Engineer: The target is a GNAT family acetyltransferase from Roseobacteraceae: MIRDATFVDWPAVDRMARQFRDSAAPWIAYEPARFRRTFDALVVQEHGCALMLENGKGILMAIALPSPFSGELVAQEIMWWIEPEARGRGREMLDAYETWARAIGAMRCGVTCLDDRTANLFARRGYERAELAYRVY

The starting binder is a nanobody, numbered sequentially along its chain: QVQLVESGGGLVQAGGSLRLSCTASGRTSSIRAIAWFRQAPGKEREFLATVLYRDDKTYYMDSVKGRFTISRDKGKNTVYLQMDSLKPEDTAVYYCTAYAADEILGSYWGQGTQVTVSS

Where do they meet?

Analyst: On a mostly helical patch of the target. Binder R32 and A33 in CDR1 lie against target V44, and R32 forms a salt bridge with target E46. Binder F47, T50 and Y99 gather around target F7. CDR3 hydrogen-bonds to the target's R34, D40 and Q45 and touches its L42 and I63. All structures and outcomes here come from computation, not experiment. Each mutant is compared with the template, the best design so far.

Engineer: Would A to S at position 100, with S to E at 107, hurt binding?

Analyst: No, it should help, and this becomes the template. In CDR3, S100 keeps the backbone hydrogen bond to target Q45. Where serine only grazed target R37, E107 lies against it and forms a salt bridge with target R34. Binder T97 and A98 gain hydrogen bonds to R37, though L105 and W109 lose some packing. An acid plausibly suits these arginines, but neither replacement is tested alone.

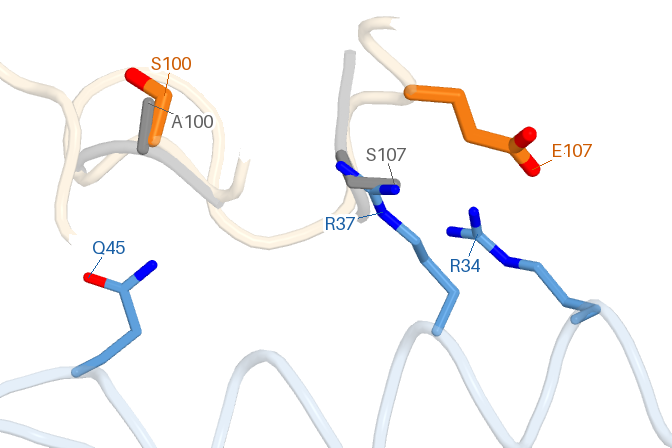
Positions 100 (A to S) and 107 (S to E) near target R34, R37 and Q45, with old side chains gray, new ones orange and the target blue. In every panel, a dashed line is a polar contact in that particular model; the text follows the consensus of the predictions, so the two can differ.

Engineer: Is L to I at position 105 an upgrade or a downgrade?

Analyst: A predicted downgrade. Leucine touches target T38 and hydrogen-bonds through its backbone to target R34. Isoleucine only rests against R34, although binder E103 gains a backbone bond to target Q45. Branching nearer the backbone may fit poorly here.

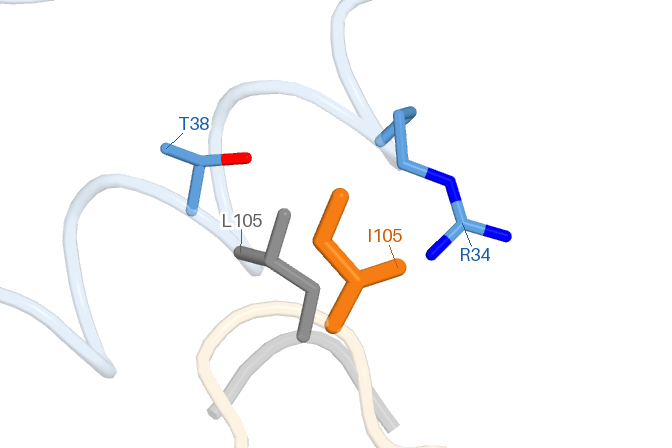
L to I at position 105, with target R34 and T38.

Engineer: Is it bad news to combine L to I at position 105 with G to A at 106?

Analyst: Yes, bad news in the prediction. Both positions keep their backbone bonds, to target R34 and R37 respectively, and binder E103 again reaches target Q45. The contact with target T38 is still missing, which suggests side-chain fit matters beyond the hydrogen bond.

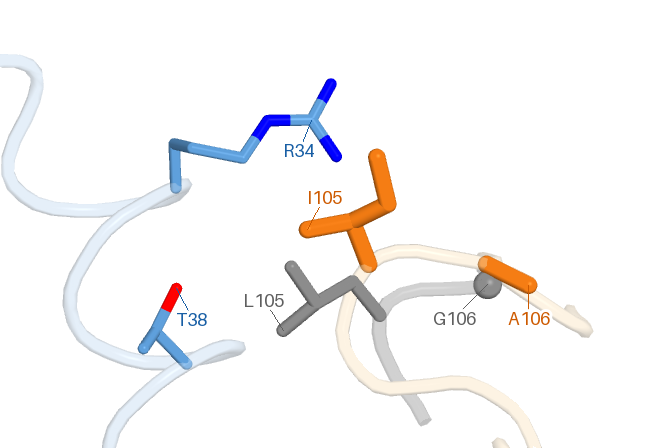
L to I at position 105 and G to A at 106, with target R34 and T38.

Engineer: Would I to M at position 104, with L to Y at 105, weaken binding?

Analyst: No, likely no real effect, so the template stays. I104 touches target Q45, while the longer methionine also reaches the target's A41, L42 and I63. Y105 keeps the bond to target R34 but leaves T38. Gain and loss may cancel.

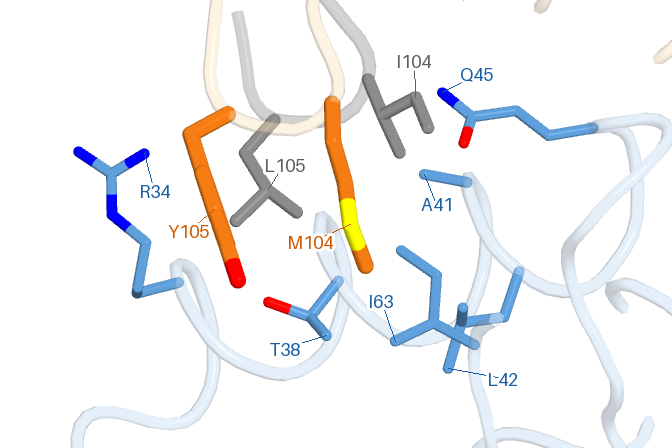
I to M at position 104 and L to Y at 105, with target R34, T38, A41, L42, Q45 and I63.

Engineer: Upgrade or downgrade: R to Y at position 54 and Y to Q at 108?

Analyst: A large predicted downgrade, with no reliable placement on the target. Binder R54, in CDR2, only brushes target V43 and V44, and Y108 brushes target R37. Such light contacts don't explain the loss.

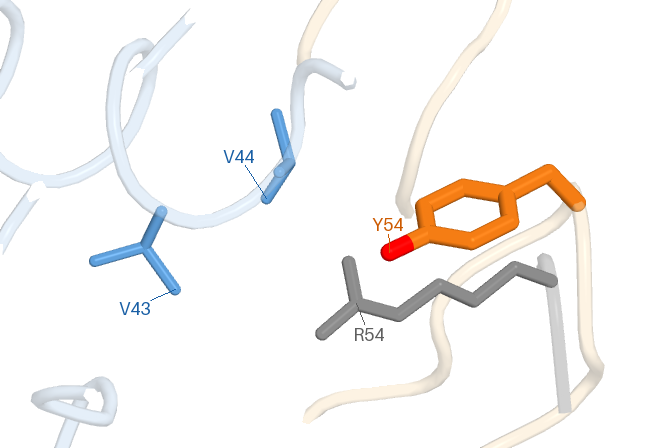
R to Y at position 54, with target V43 and V44.

Engineer: Are E to D at position 103 and Y to V at 108 bad news?

Analyst: No, they are predicted to be good news, and both enter the template. Neither acid at 103 holds a steady contact, and valine skims target R37 much as tyrosine does. The contacts leave this gain unexplained.

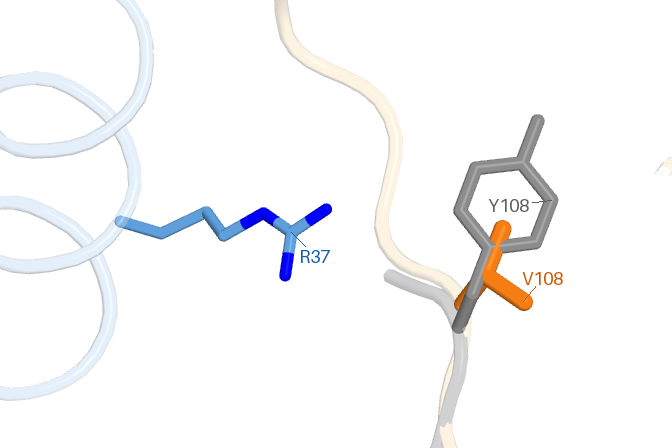
Y to V at position 108, with target R37.

Engineer: Would R to F at position 32, with A to G at 98, hurt?

Analyst: Yes, it's predicted to hurt badly, leaving no dependable binding arrangement. Phenylalanine cannot reproduce arginine's salt bridge to target E46. Glycine may also loosen the backbone where A98 bonds to target R37. Either could be responsible.

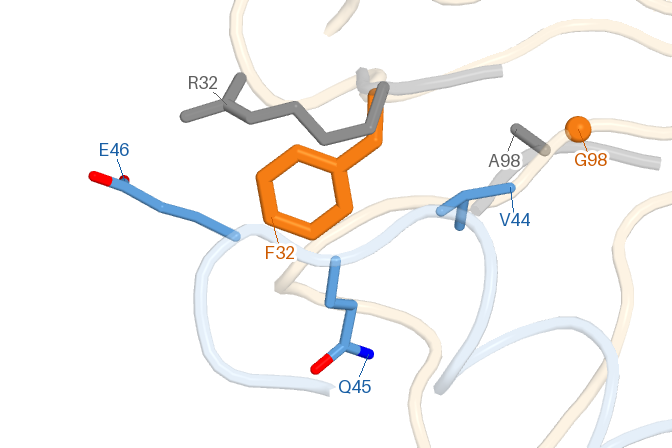
R to F at position 32 and A to G at 98, with target V44, Q45 and E46.

Engineer: Does K to E at position 57 count as an upgrade or a downgrade?

Analyst: Neither; the prediction is a sideways move, and the template keeps lysine. This CDR2 position makes no lasting target contact with either residue, which probably explains why reversing its charge matters so little.

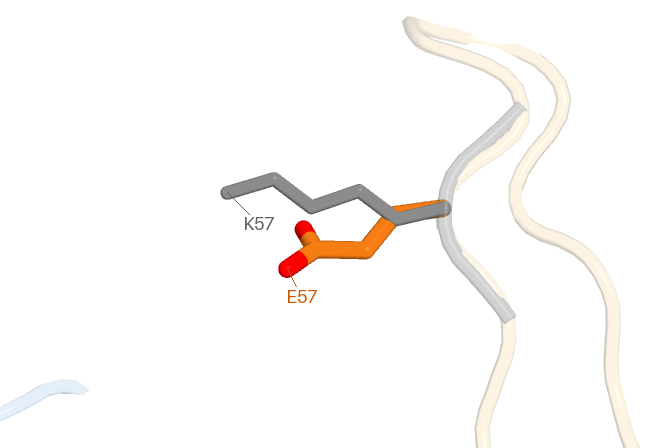
K to E at position 57, with no target residue close enough to draw.

Engineer: Is A to V at position 33, with E to Y at 107, bad news?

Analyst: Yes, very bad news in the model, which finds no convincing fit. Binder A33 already touches target V44, so valine may crowd it. Tyrosine also removes the charge that pairs with target R34. The two effects can't be separated.

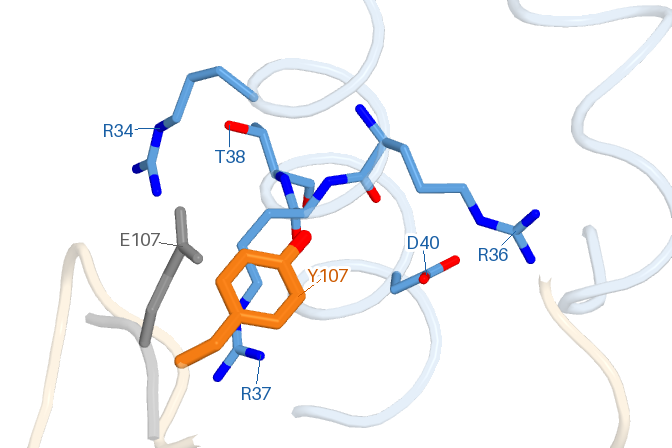
E to Y at position 107, laid onto the template's pose, with target R34, R36, R37, T38 and D40.

Engineer: Would binding suffer from A to K at position 33 and I to V at 104?

Analyst: Yes, it's expected to suffer greatly, and the binder's placement becomes uncertain. Lysine puts a long, charged chain where alanine meets hydrophobic target V44, while valine shortens the side chain touching target Q45. Both mutants that enlarge position 33 fare poorly, hinting at limited room, though each carries another replacement.

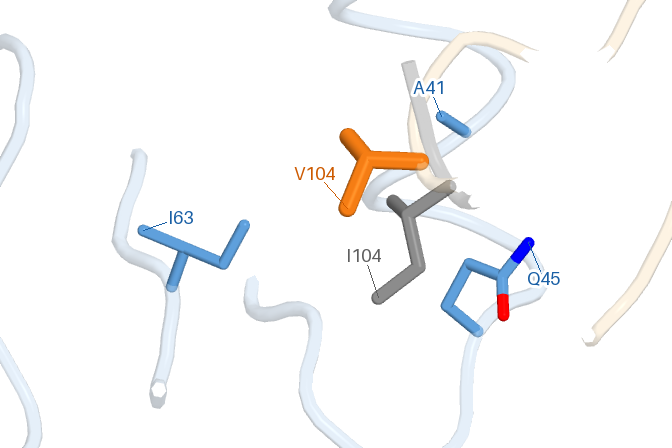
I to V at position 104, with target A41, Q45 and I63.

Engineer: Are L to W at position 52 and A to W at 98 a step up or down?

Analyst: A long step down in the prediction, with no trustworthy complex. Binder L52 sits against target V44, and the backbone of A98 bonds to target R37. One or both tryptophans may be too bulky for such close quarters.

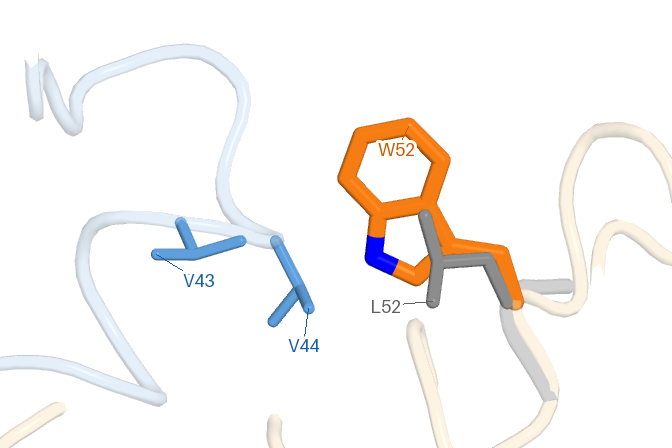
L to W at position 52, laid onto the template's pose, with target V43 and V44.

Engineer: Is R to Y at position 32, by itself, bad news?

Analyst: Yes, the computed loss is large. Tyrosine still touches target V44 and now meets Q45, but the salt bridge to E46 is gone. CDR3 also loses the bond from S100 to target Q45, the E107 salt bridge and Y99's contact with target A41. This single replacement suggests that arginine helps seat the whole binder.

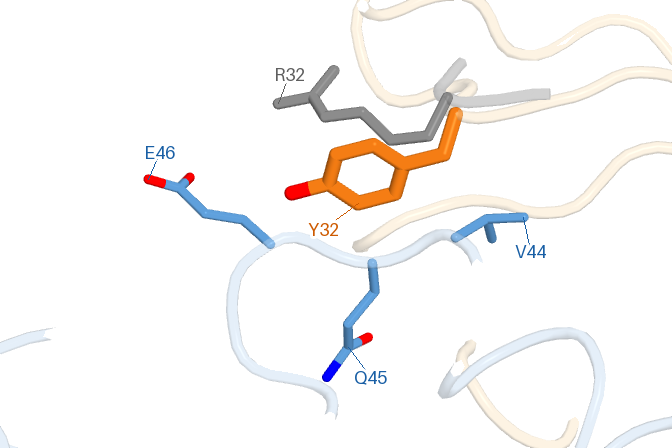
R to Y at position 32, with target V44, Q45 and E46.

Engineer: Would R to Y at position 54, with I to L at 104, hurt?

Analyst: Yes, it's predicted to hurt considerably. Leucine keeps the contact with target Q45 and adds I63, while tyrosine gives up arginine's faint touch on target V43 and V44. That hardly accounts for the drop. Y54 appears in two much poorer mutants, making it suspect, but never appears alone.

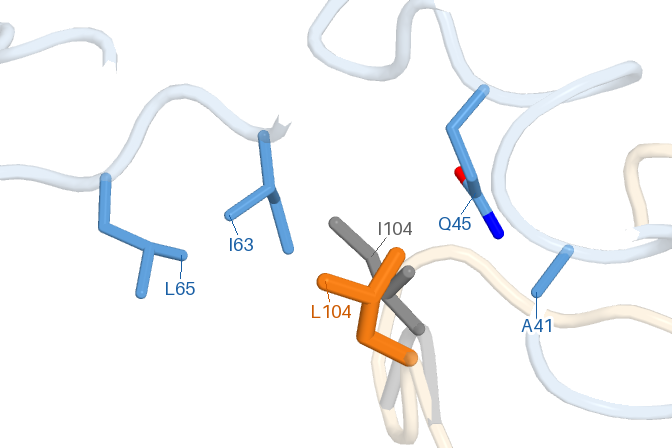
I to L at position 104, with target A41, Q45, I63 and L65.

Engineer: Is T to V at position 28, with S to D at 100, an upgrade or a downgrade?

Analyst: Neither; predicted binding is about level, so the template stands. Position 28 in CDR1 has no stable contact either way. D100 loses the backbone bond to target Q45, while binder R32 gains contact with that residue, perhaps compensating.

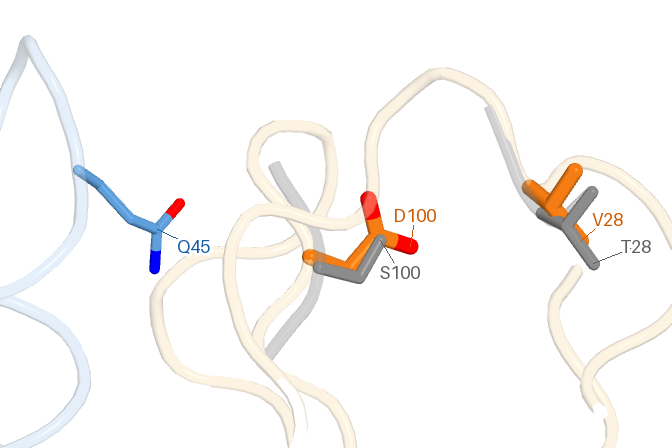
T to V at position 28 and S to D at 100, with target Q45.

Engineer: Do A to P at position 98 and E to D at 107 spell trouble?

Analyst: Yes, binding is expected to weaken. Proline preserves the backbone bond to target R37. Aspartate keeps the charge but loses the salt bridge, only grazing target R34 and R37. It is probably too short, although proline may contribute to the loss.

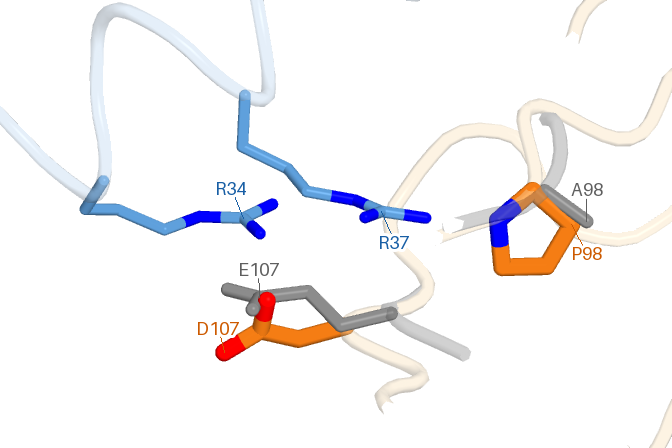
A to P at position 98 and E to D at 107, with target R34 and R37.

Engineer: Would T to S at position 50 hurt the binder's hold?

Analyst: No, it should help, and serine joins the template. Both residues sit against target F7 from CDR2. Dropping a methyl group may give that ring more room, though the contacts themselves show no difference.

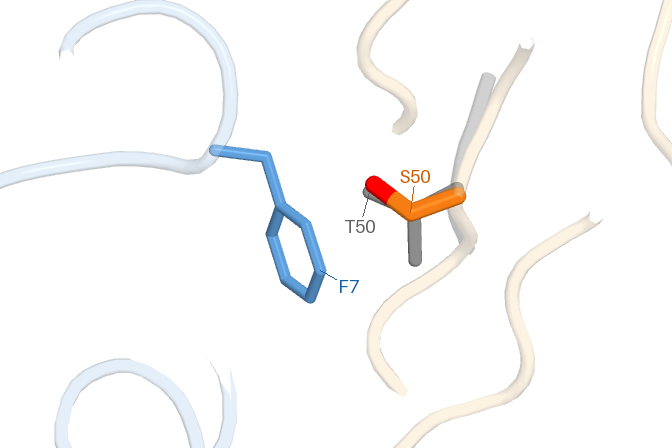
T to S at position 50, with target F7.

Engineer: Is L to F at position 105, with V to I at 108, an upgrade or a downgrade?

Analyst: A predicted upgrade, and the new template. Leucine at this stage touches target I63. Phenylalanine covers the target's T38, A41, L42 and I63 while keeping the backbone bond to R34. Position 108 still only skims target R37. Binder R54 gains a hydrogen bond to target V43's backbone, while Y59 and Y99 lose some packing. The ring filling a largely nonpolar patch is a plausible cause, though it isn't isolated.

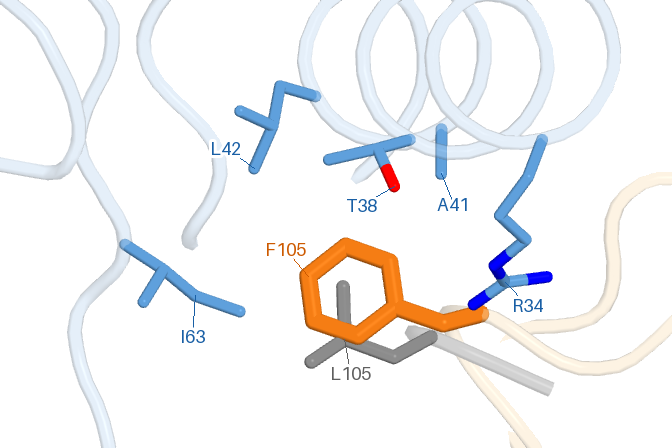
L to F at position 105, with target R34, T38, A41, L42 and I63.

Engineer: Are R to H at position 32 and G to D at 106 bad news?

Analyst: Yes, they are predicted to be very costly. Histidine touches target V44 and Q45 but, like tyrosine, makes no salt bridge to E46. D106 retains the backbone bond to target R37. Binder R54 loses its bond to target V43, and F105 leaves target L42. The pattern fits a need for R32, without clearing D106.

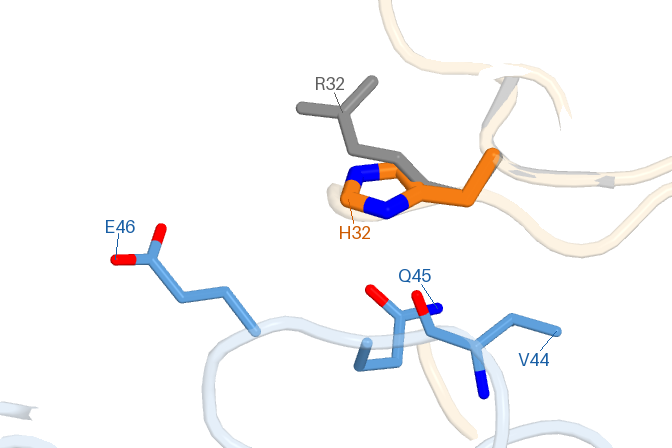
R to H at position 32, with target V44, Q45 and E46.

Engineer: Which design comes out best overall?

Analyst: The template carrying S50, S100, D103, F105, E107 and I108. It is predicted to bind far better than the start, with a confidently modelled interface: QVQLVESGGGLVQAGGSLRLSCTASGRTSSIRAIAWFRQAPGKEREFLASVLYRDDKTYYMDSVKGRFTISRDKGKNTVYLQMDSLKPEDTAVYYCTAYSADDIFGEIWGQGTQVTVSS

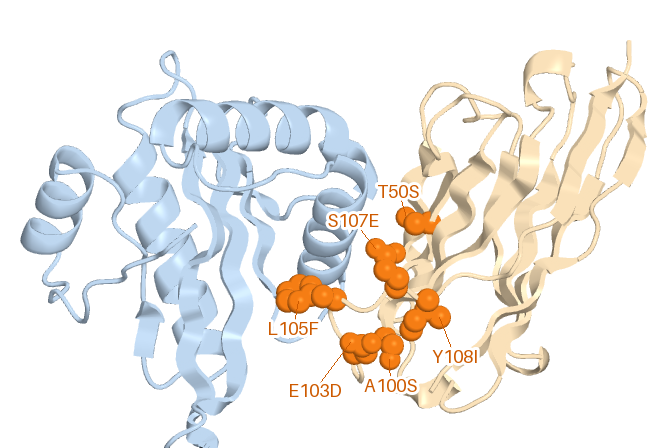
The final complex, with the target pale blue, the binder pale orange and side chains that differ from the start as orange spheres.

Engineer: So what does this target want from a binder?

Analyst: The predictions favor long, complementary charges: binder R32 for target E46, and binder E107 for target R34 and R37. Between them, they favor hydrophobic coverage, with F105 across the target's T38, A41, L42 and I63, and I104 beside it. Target F7 is met by binder F47, L52, Y99 and a small serine at 50. Y99 also hydrogen-bonds to target D40, while T97 and the backbone at 98 and 106 hold target R37.

The clearest things to avoid are tyrosine in place of R32 and isoleucine at 105. Paired replacements also argue, less firmly, against other rings at 32, larger residues at 33, tryptophan at 52 or 98, tyrosine at 54, and shortening or neutralizing the acid at 107.